User: How does a nanobody hold a surface that is greasy in its middle but ringed with charge? This site pairs a helix carrying acidic, aromatic and aliphatic side chains with a neighbouring strand and loops that add more greasy surface. A binder has to fill the hollows without burying an unpaired charge. The target is a putative DNA-binding protein.
Target sequence: MTTEELKYILLGLRNLTDENEIAEFKEAKSGYDFSKLGKYFSALSNEANLKGVPYAWLVFGIENKKHAIVGSQFRPKRKDLDSMKSEIANKTTNRITFIEIYELNEPEGRVVMFQIPSAPKGFPISFEGTITDETMKSFLL
Starting nanobody, the first reference: DVQLQASGGGSVQAGGSLRLSCVASQNISRILAMGWYRQVPGSQRERVALIAADEALYAGSVEGRFTISRDNAKNSIYLQMNNLKPEDSAVYYCRAINFGLYWGQGTQVTVSS

A model of the two together, with the target as the first chain:
Amino acid sequence: MTTEELKYILLGLRNLTDENEIAEFKEAKSGYDFSKLGKYFSALSNEANLKGVPYAWLVFGIENKKHAIVGSQFRPKRKDLDSMKSEIANKTTNRITFIEIYELNEPEGRVVMFQIPSAPKGFPISFEGTITDETMKSFLL
Amino acid sequence: DVQLQASGGGSVQAGGSLRLSCVASQNISRILAMGWYRQVPGSQRERVALIAADEALYAGSVEGRFTISRDNAKNSIYLQMNNLKPEDSAVYYCRAINFGLYWGQGTQVTVSS
Repeated sequence: MTTEELKYILLGLRNLTDENEIAEFKEAKSGYDFSKLGKYFSALSNEANLKGVPYAWLVFGIENKKHAIVGSQFRPKRKDLDSMKSEIANKTTNRITFIEIYELNEPEGRVVMFQIPSAPKGFPISFEGTITDETMKSFLL
Repeated sequence: DVQLQASGGGSVQAGGSLRLSCVASQNISRILAMGWYRQVPGSQRERVALIAADEALYAGSVEGRFTISRDNAKNSIYLQMNNLKPEDSAVYYCRAINFGLYWGQGTQVTVSS
């Protein structure tokens, strides 16, 4: 995906309601807890499977109310973002991990977009032995 | 699970116009972005236009000549192509970006000088 395509995907995501959508927004201005991130990975992956879509999105640098870009300093070095793939794989069922992790530098701030694959049909994804769904997503706010 | 049906291609002389249509199998108001791509034999598909929410992006080679639009009631996007040039000759594909990436079947556009 090109940078321009990603900007239009982000625009589409920011215009979704939170209802019935396979997207999660977090500010993550200075960082984000790895265990919570892993639980969101599992929850979004399993929800994508339930909704019959090939992937879900977790997006850092976006505030929840109006979906405005506020920027994130989560893992500012590219190599530290790239290592997330193996870190998540080491703790998930069948080593399922991010398809890709994209960085966008918007005028308002840095946005990090996590592309999360749908869990295989009939095989829910766990993180650290826990299977998370949409209800757990709300709890992890 | 998004099916896309593209139509409206054909042959036209340089300076002419065509309108491409793409009908989606599901409500396009829930699609993140949609667009038009084109391909000549031996080349990669190139982005012609994208639309998300109320914003459109165009390739520099078509800006001012092509217009992408949405009609949510008809589950369709359109590409109005004006002042066509021989270099616009290609197979045109519509694309939907949802929580998946989906391609329509191509429609041939041929512009003769």
Residues are numbered straight along each chain. What does round 1 do, with A33W in CDR1?

Model: First, a caution: the structures are computed models, and every change in binding is a model's score of a predicted interface, not a measurement.

With A33W, predicted affinity decreases sharply, so the reference keeps Ala33. That small binder residue packs against target Tyr8. With Trp33 the model finds no reliable placement, so there are no new contacts to read. The likely problem is size: a bulky ring where a methyl group fitted.

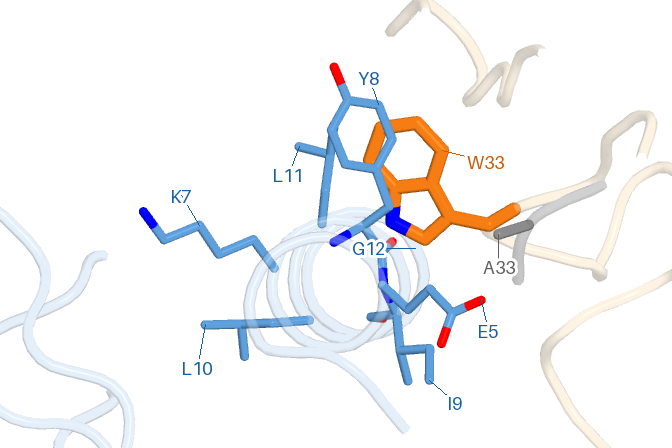
A33W near target Tyr8, Ile9 and Leu11, laid onto the earlier design's pose, with the old side chain gray, the new one orange and the target's residues blue. Here and below, any dashes link polar atoms that lie close in one sampled model; some don't hold up in repeat predictions, and the text doesn't count them.

User: Round 2 moves to CDR3, with F99R. What happens?

Model: Predicted affinity drops steeply, and Phe99 stays. In the reference, this binder ring packs on target Leu13, Ile22, Ala23, Val53 and Trp57, while its backbone hydrogen-bonds with the backbone of Tyr55. The Arg99 variant has no dependable pose. A charged side chain probably pays too much to enter such a greasy pocket.

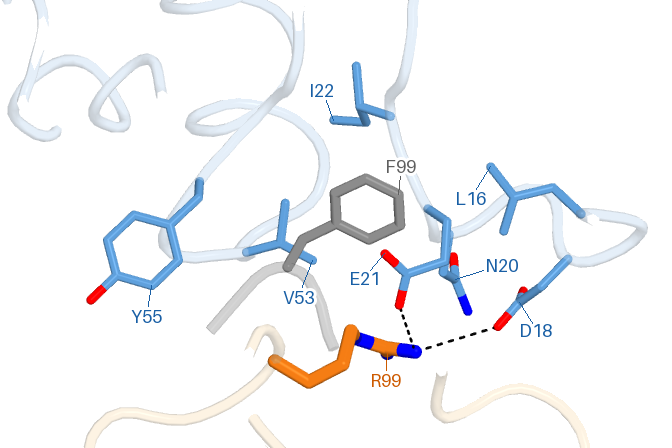
F99R beside target Ile22, Val53 and Tyr55.

User: In round 3, two changes arrive together: S29L in CDR1 and I51T in CDR2. How do they fare?

Model: Predicted affinity increases clearly, and both changes carry into the new reference. The contacts don't show why. Neither Ser29 nor Leu29 holds a steady target contact here, and residue 51 only grazes target Tyr8 before and after. Binder Ala53 even loses its packing on Leu11. The pair earns the gain jointly, as nothing separates the two.

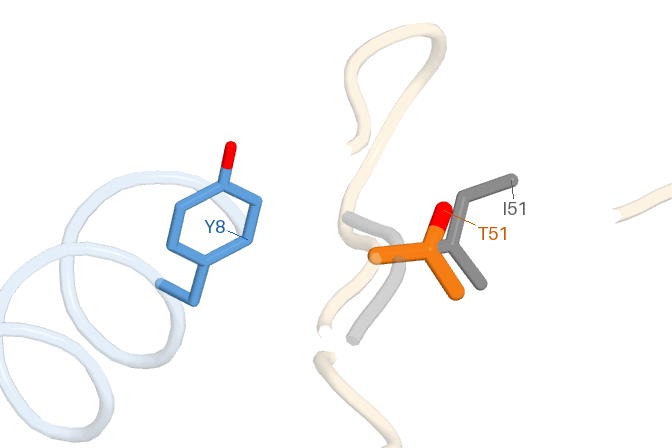
I51T near target Tyr8.

User: Round 4 tries A56T in CDR2. Does the reference change?

Model: No, it keeps Ala56, because A56T brings a large decrease in predicted affinity. The alanine side chain touches target Tyr8 only lightly, and in the starting design the backbone at this position also hydrogen-bonds to Tyr8. With Thr56 the model can't place the binder with confidence. Even a modest increase in size may be too much here.

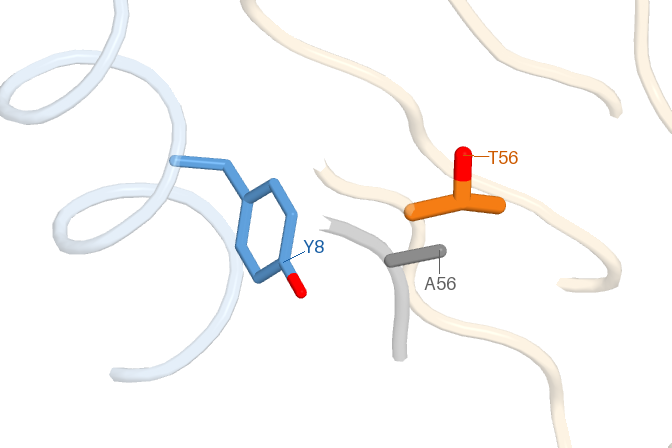
A56T near target Tyr8.

User: Round 5 combines R30E in CDR1 with L50F in CDR2. What is the outcome?

Model: Predicted affinity falls a long way, and neither change is kept. Binder Arg30 lightly touches a group that includes target Glu21 and Lys51, while Leu50 packs on Glu4, Glu5 and Tyr8. The double variant gives no trustworthy pose. Reversing the charge near Glu21 could hurt, and so could the larger ring at 50, but this round can't apportion the blame.

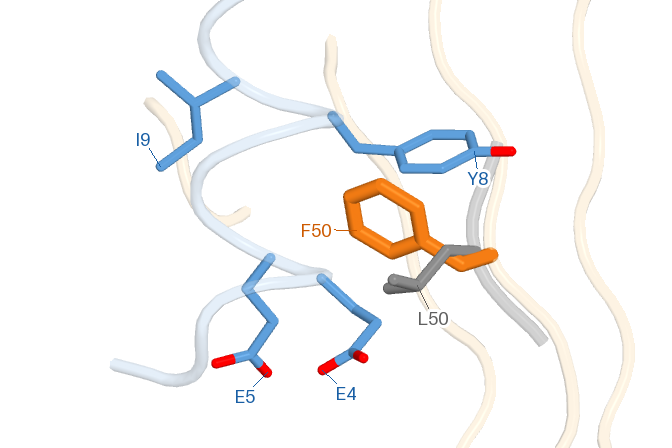
L50F near target Glu4, Glu5 and Tyr8, laid onto the earlier design's pose.

User: What about round 6, A52W in CDR2?

Model: It costs a great deal of predicted affinity, so Ala52 remains in the reference. This small binder residue packs on target Tyr8 and Leu11. Once it becomes Trp52, no placement is convincing. As at position 33, the extra bulk is the probable obstacle.

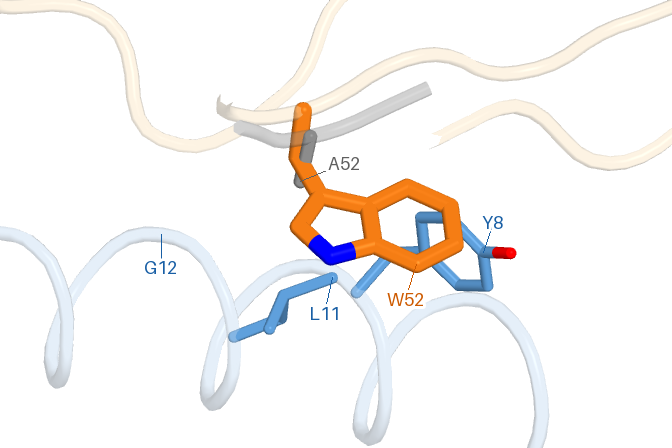
A52W near target Tyr8, Leu11 and Gly12, laid onto the earlier design's pose.

User: Round 7 pairs L32G in CDR1 with A53D in CDR2. Which way does it go?

Model: Neither way: predicted affinity is essentially unchanged, and the reference stays as it was. Leu32 packs on target Gly12, Leu13, Leu16 and Glu21, whereas Gly32 only brushes Gly12. Ala53 packs on Asn15, and Asp53 reaches both Asn15 and Leu11. The binder also shifts: its Ile31 now packs on Leu16, and its Arg47 forms a salt bridge with Glu5 but no longer packs on Glu4. These gains may offset the loss at 32, though the two changes can't be judged apart.

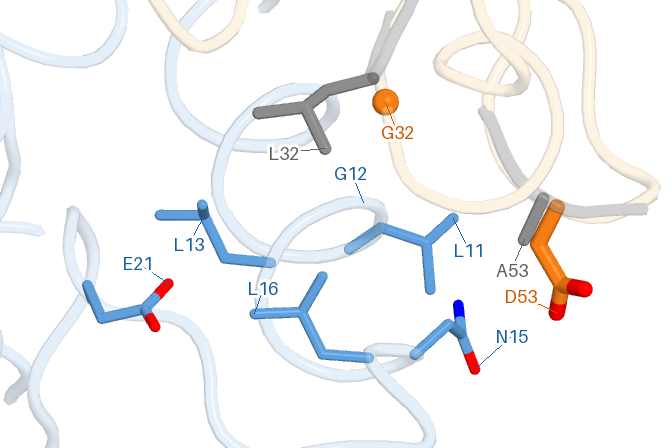
L32G and A53D near target Leu11, Leu13, Asn15 and Leu16.

User: Round 8 tests L50F by itself. What does that show?

Model: Predicted affinity again decreases sharply, so Leu50 stays. Leucine packs on target Glu4, Glu5 and Tyr8, and the phenylalanine variant has no reliable pose. L50F is therefore damaging without any help from R30E, whose own effect in round 5 remains unknown. The flat ring is probably a poor substitute for leucine's compact shape.

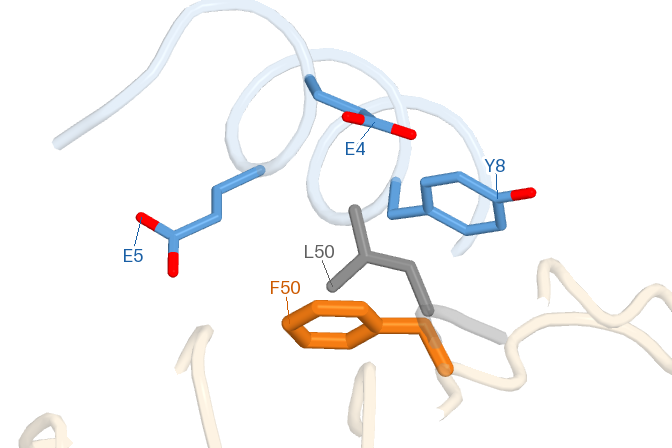
L50F near target Glu4, Glu5 and Tyr8.

User: In round 9, N98S changes CDR3. Is that better or worse?

Model: Better, by a wide margin: predicted affinity increases strongly, and Ser98 joins the reference. Asn98 only grazes target Glu21 and Tyr55, while at Ser98 the binder's backbone hydrogen-bonds to Tyr55. Nearby, Phe99 gains packing on Leu13, and Arg47 gains a salt bridge with Glu5. Some contacts go, including those of Arg47 and Leu50 with Glu4. A smaller side chain may let the loop sit closer to the target.

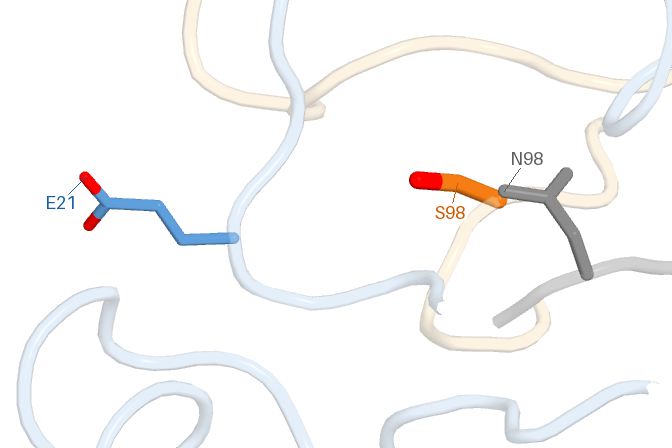
N98S near target Glu21.

User: Round 10 returns to position 50 with L50I. How does it compare?

Model: Predicted affinity decreases, less severely than with L50F, and Leu50 stays. Both leucine and isoleucine pack on target Glu5 and Tyr8, and the variant even gains packing between binder Leu101 and target Met1. The contact list therefore doesn't explain the loss. The two side chains match in size but branch differently, so shape may matter.

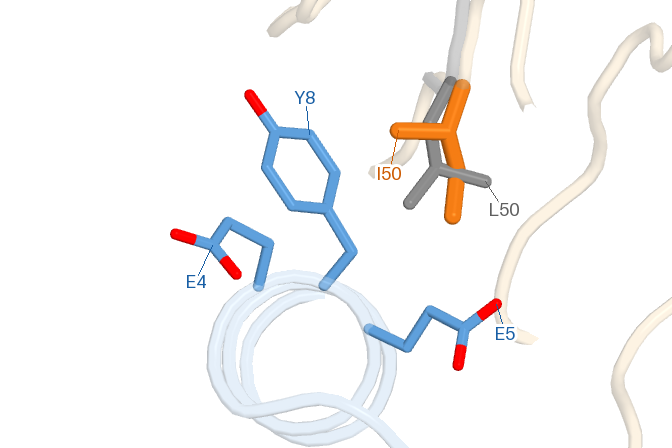
L50I near target Glu4, Glu5 and Tyr8.

User: Round 11 is R30K in CDR1. Does it matter?

Model: Hardly: predicted affinity holds level, and the reference retains Arg30. Both side chains pack on target Leu16, but only arginine makes the salt bridge with Asp18. Lysine keeps the positive charge near that acid, which may be enough.

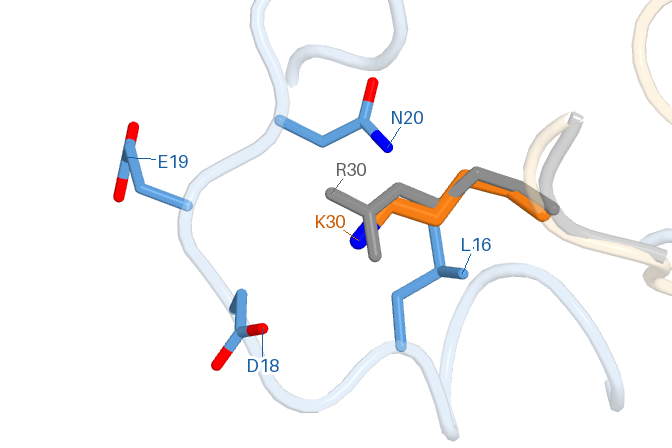
R30K near target Leu16, Asp18 and Glu19.

User: Round 12 makes two CDR1 changes, R30I and L32R. What do they do together?

Model: Together they cause a severe decrease in predicted affinity, and both are dropped. Arg30 packs on target Leu16 and pairs with Asp18, while Leu32 packs on Gly12, Leu13 and Leu16. The variant has no believable placement. The pair removes a charge near an acid and puts one against greasy surface, a plausible double fault, but the shares can't be divided.

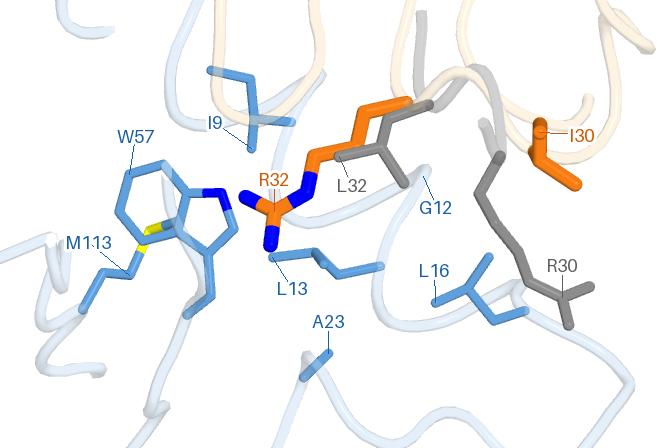
R30I and L32R near target Gly12, Leu13 and Leu16, laid onto the earlier design's pose.

User: Round 13 puts I97F into CDR3. What is the result?

Model: Predicted affinity increases clearly, and Phe97 enters the reference. Ile97 packs only on target Ile9, but Phe97 covers Met1, Glu5 and Ile9. Binder Arg47 switches its salt bridge from Glu5 to Glu4, and Leu50 regains packing on Glu4. The larger greasy ring probably helps by covering more surface.

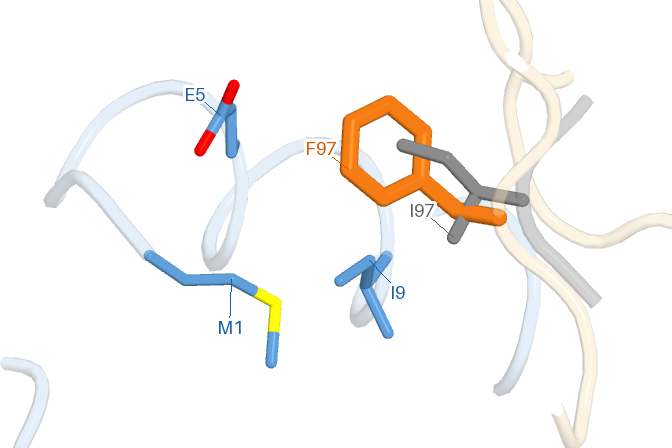
I97F near target Met1, Glu5 and Ile9.

User: Round 14 changes the same position again, with F97V. Does it hold up?

Model: It does not: predicted affinity decreases sharply, and Phe97 stays. Val97 still packs on target Glu5 and Ile9 but loses Met1. Elsewhere, binder Leu29 loses its packing on Lys51 and Val53, and Arg47 its hydrogen bond to Thr2. A few contacts appear, such as Ala33 on Ile9, without making up the difference. Valine is probably too small to cover this patch.

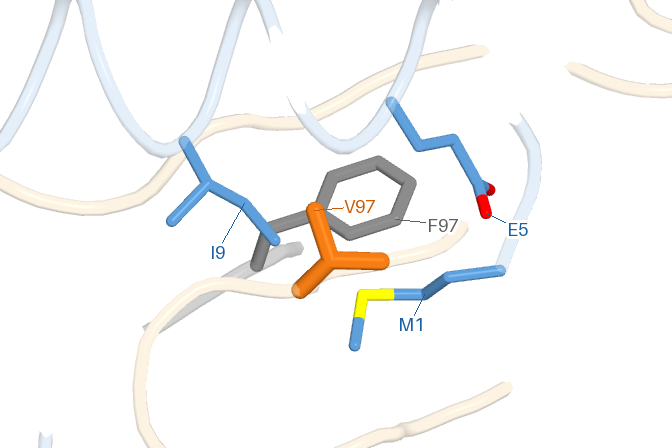
F97V near target Met1, Glu5 and Ile9.

User: Round 15 combines L57G in CDR2 with G100E in CDR3. What follows?

Model: A large decrease in predicted affinity follows, and neither change is adopted. Leu57 packs on target Glu4 and Tyr8; Gly57 keeps only the backbone hydrogen bond to Tyr8. At position 100, glycine's backbone hydrogen bond to Tyr55 disappears, and Glu100 packs on Pro54 instead. Arg47 also loses its salt bridge with Glu4. Lost greasy cover at 57 is a likely contributor, but the two changes remain entangled.

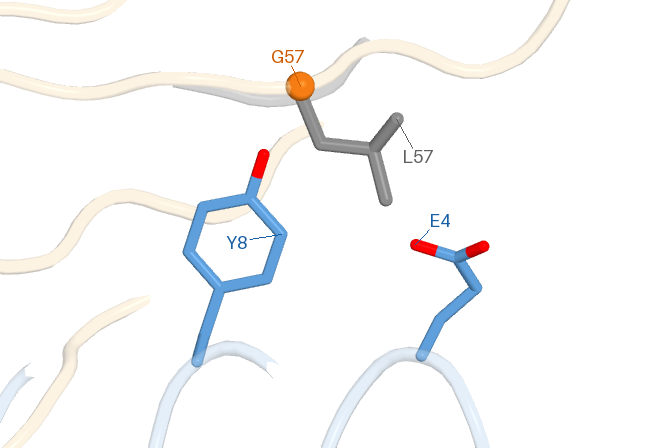
L57G near target Glu4 and Tyr8.

User: Round 16 goes back to position 33 with A33I. What now?

Model: Predicted affinity drops heavily, and Ala33 remains. The alanine packs on target Tyr8, while the Ile33 variant yields no secure pose. Isoleucine is smaller than the tryptophan of round 1 yet fares badly too, which suggests that space here is tight.

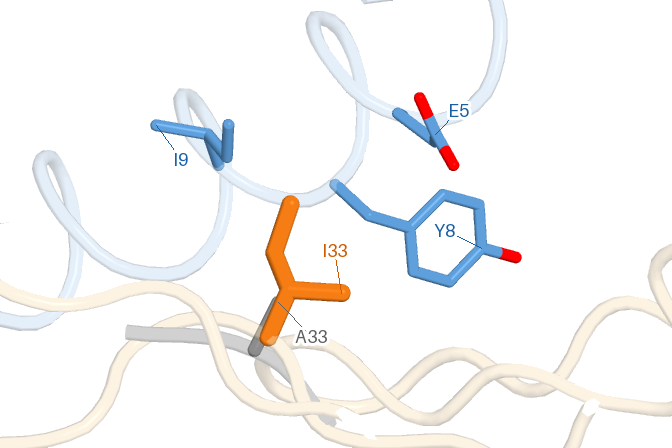
A33I near target Glu5, Tyr8 and Ile9, laid onto the earlier design's pose.

User: Which design stands at the end?

Model: The best is the reference from round 13, which carries S29L, I51T, N98S and I97F. Its predicted affinity is far higher than the starting design's, though whether it really binds is unknown.
Final design: DVQLQASGGGSVQAGGSLRLSCVASQNILRILAMGWYRQVPGSQRERVALTAADEALYAGSVEGRFTISRDNAKNSIYLQMNNLKPEDSAVYYCRAFSFGLYWGQGTQVTVSS

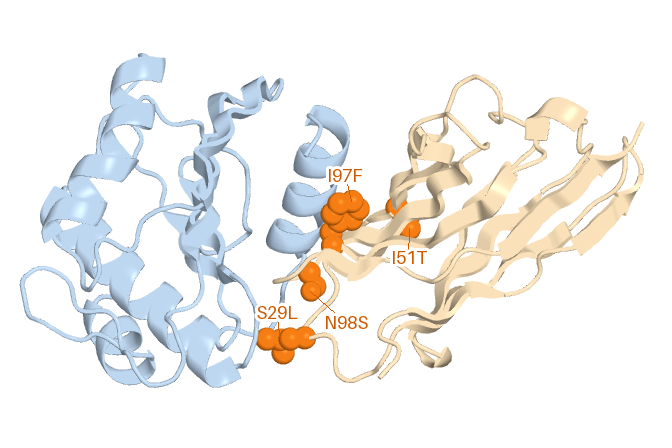
The whole final complex, with the target pale blue, the binder pale orange and the side chains that differ from the start shown as orange spheres.

User: So what does this target want from a binder?

Model: The predictions favor large greasy side chains at two CDR3 positions. Phe99 fills the pocket around target Leu13, Ile22, Val53 and Trp57, where arginine fails. Phe97 covers Met1, Glu5 and Ile9 better than isoleucine, and far better than valine. Between them, Ser98 is strongly preferred to asparagine.

Around target Tyr8, they favor a close, compact fit. Keep alanine at 33, 52 and 56, since every larger residue tried there fares much worse. Keep leucine at 50: isoleucine loses some predicted affinity, phenylalanine much more.

At the charged edge, Arg47 and Arg95 pair with target Glu4 and Glu5 in the final model, though neither was varied. Position 30 accepts arginine or lysine equally; glutamate and isoleucine appeared only in failing pairs, so avoiding them is a cautious choice.

Other lessons stay tentative. Leu29 and Thr51 help as a pair. Leu32 packs well, yet glycine was tolerated alongside A53D, while arginine was part of a failing pair. Leu57 and Gly100 are best left alone, since changing both was costly. Above all, avoid bulk beside Tyr8 and charge in the pocket that holds Phe99.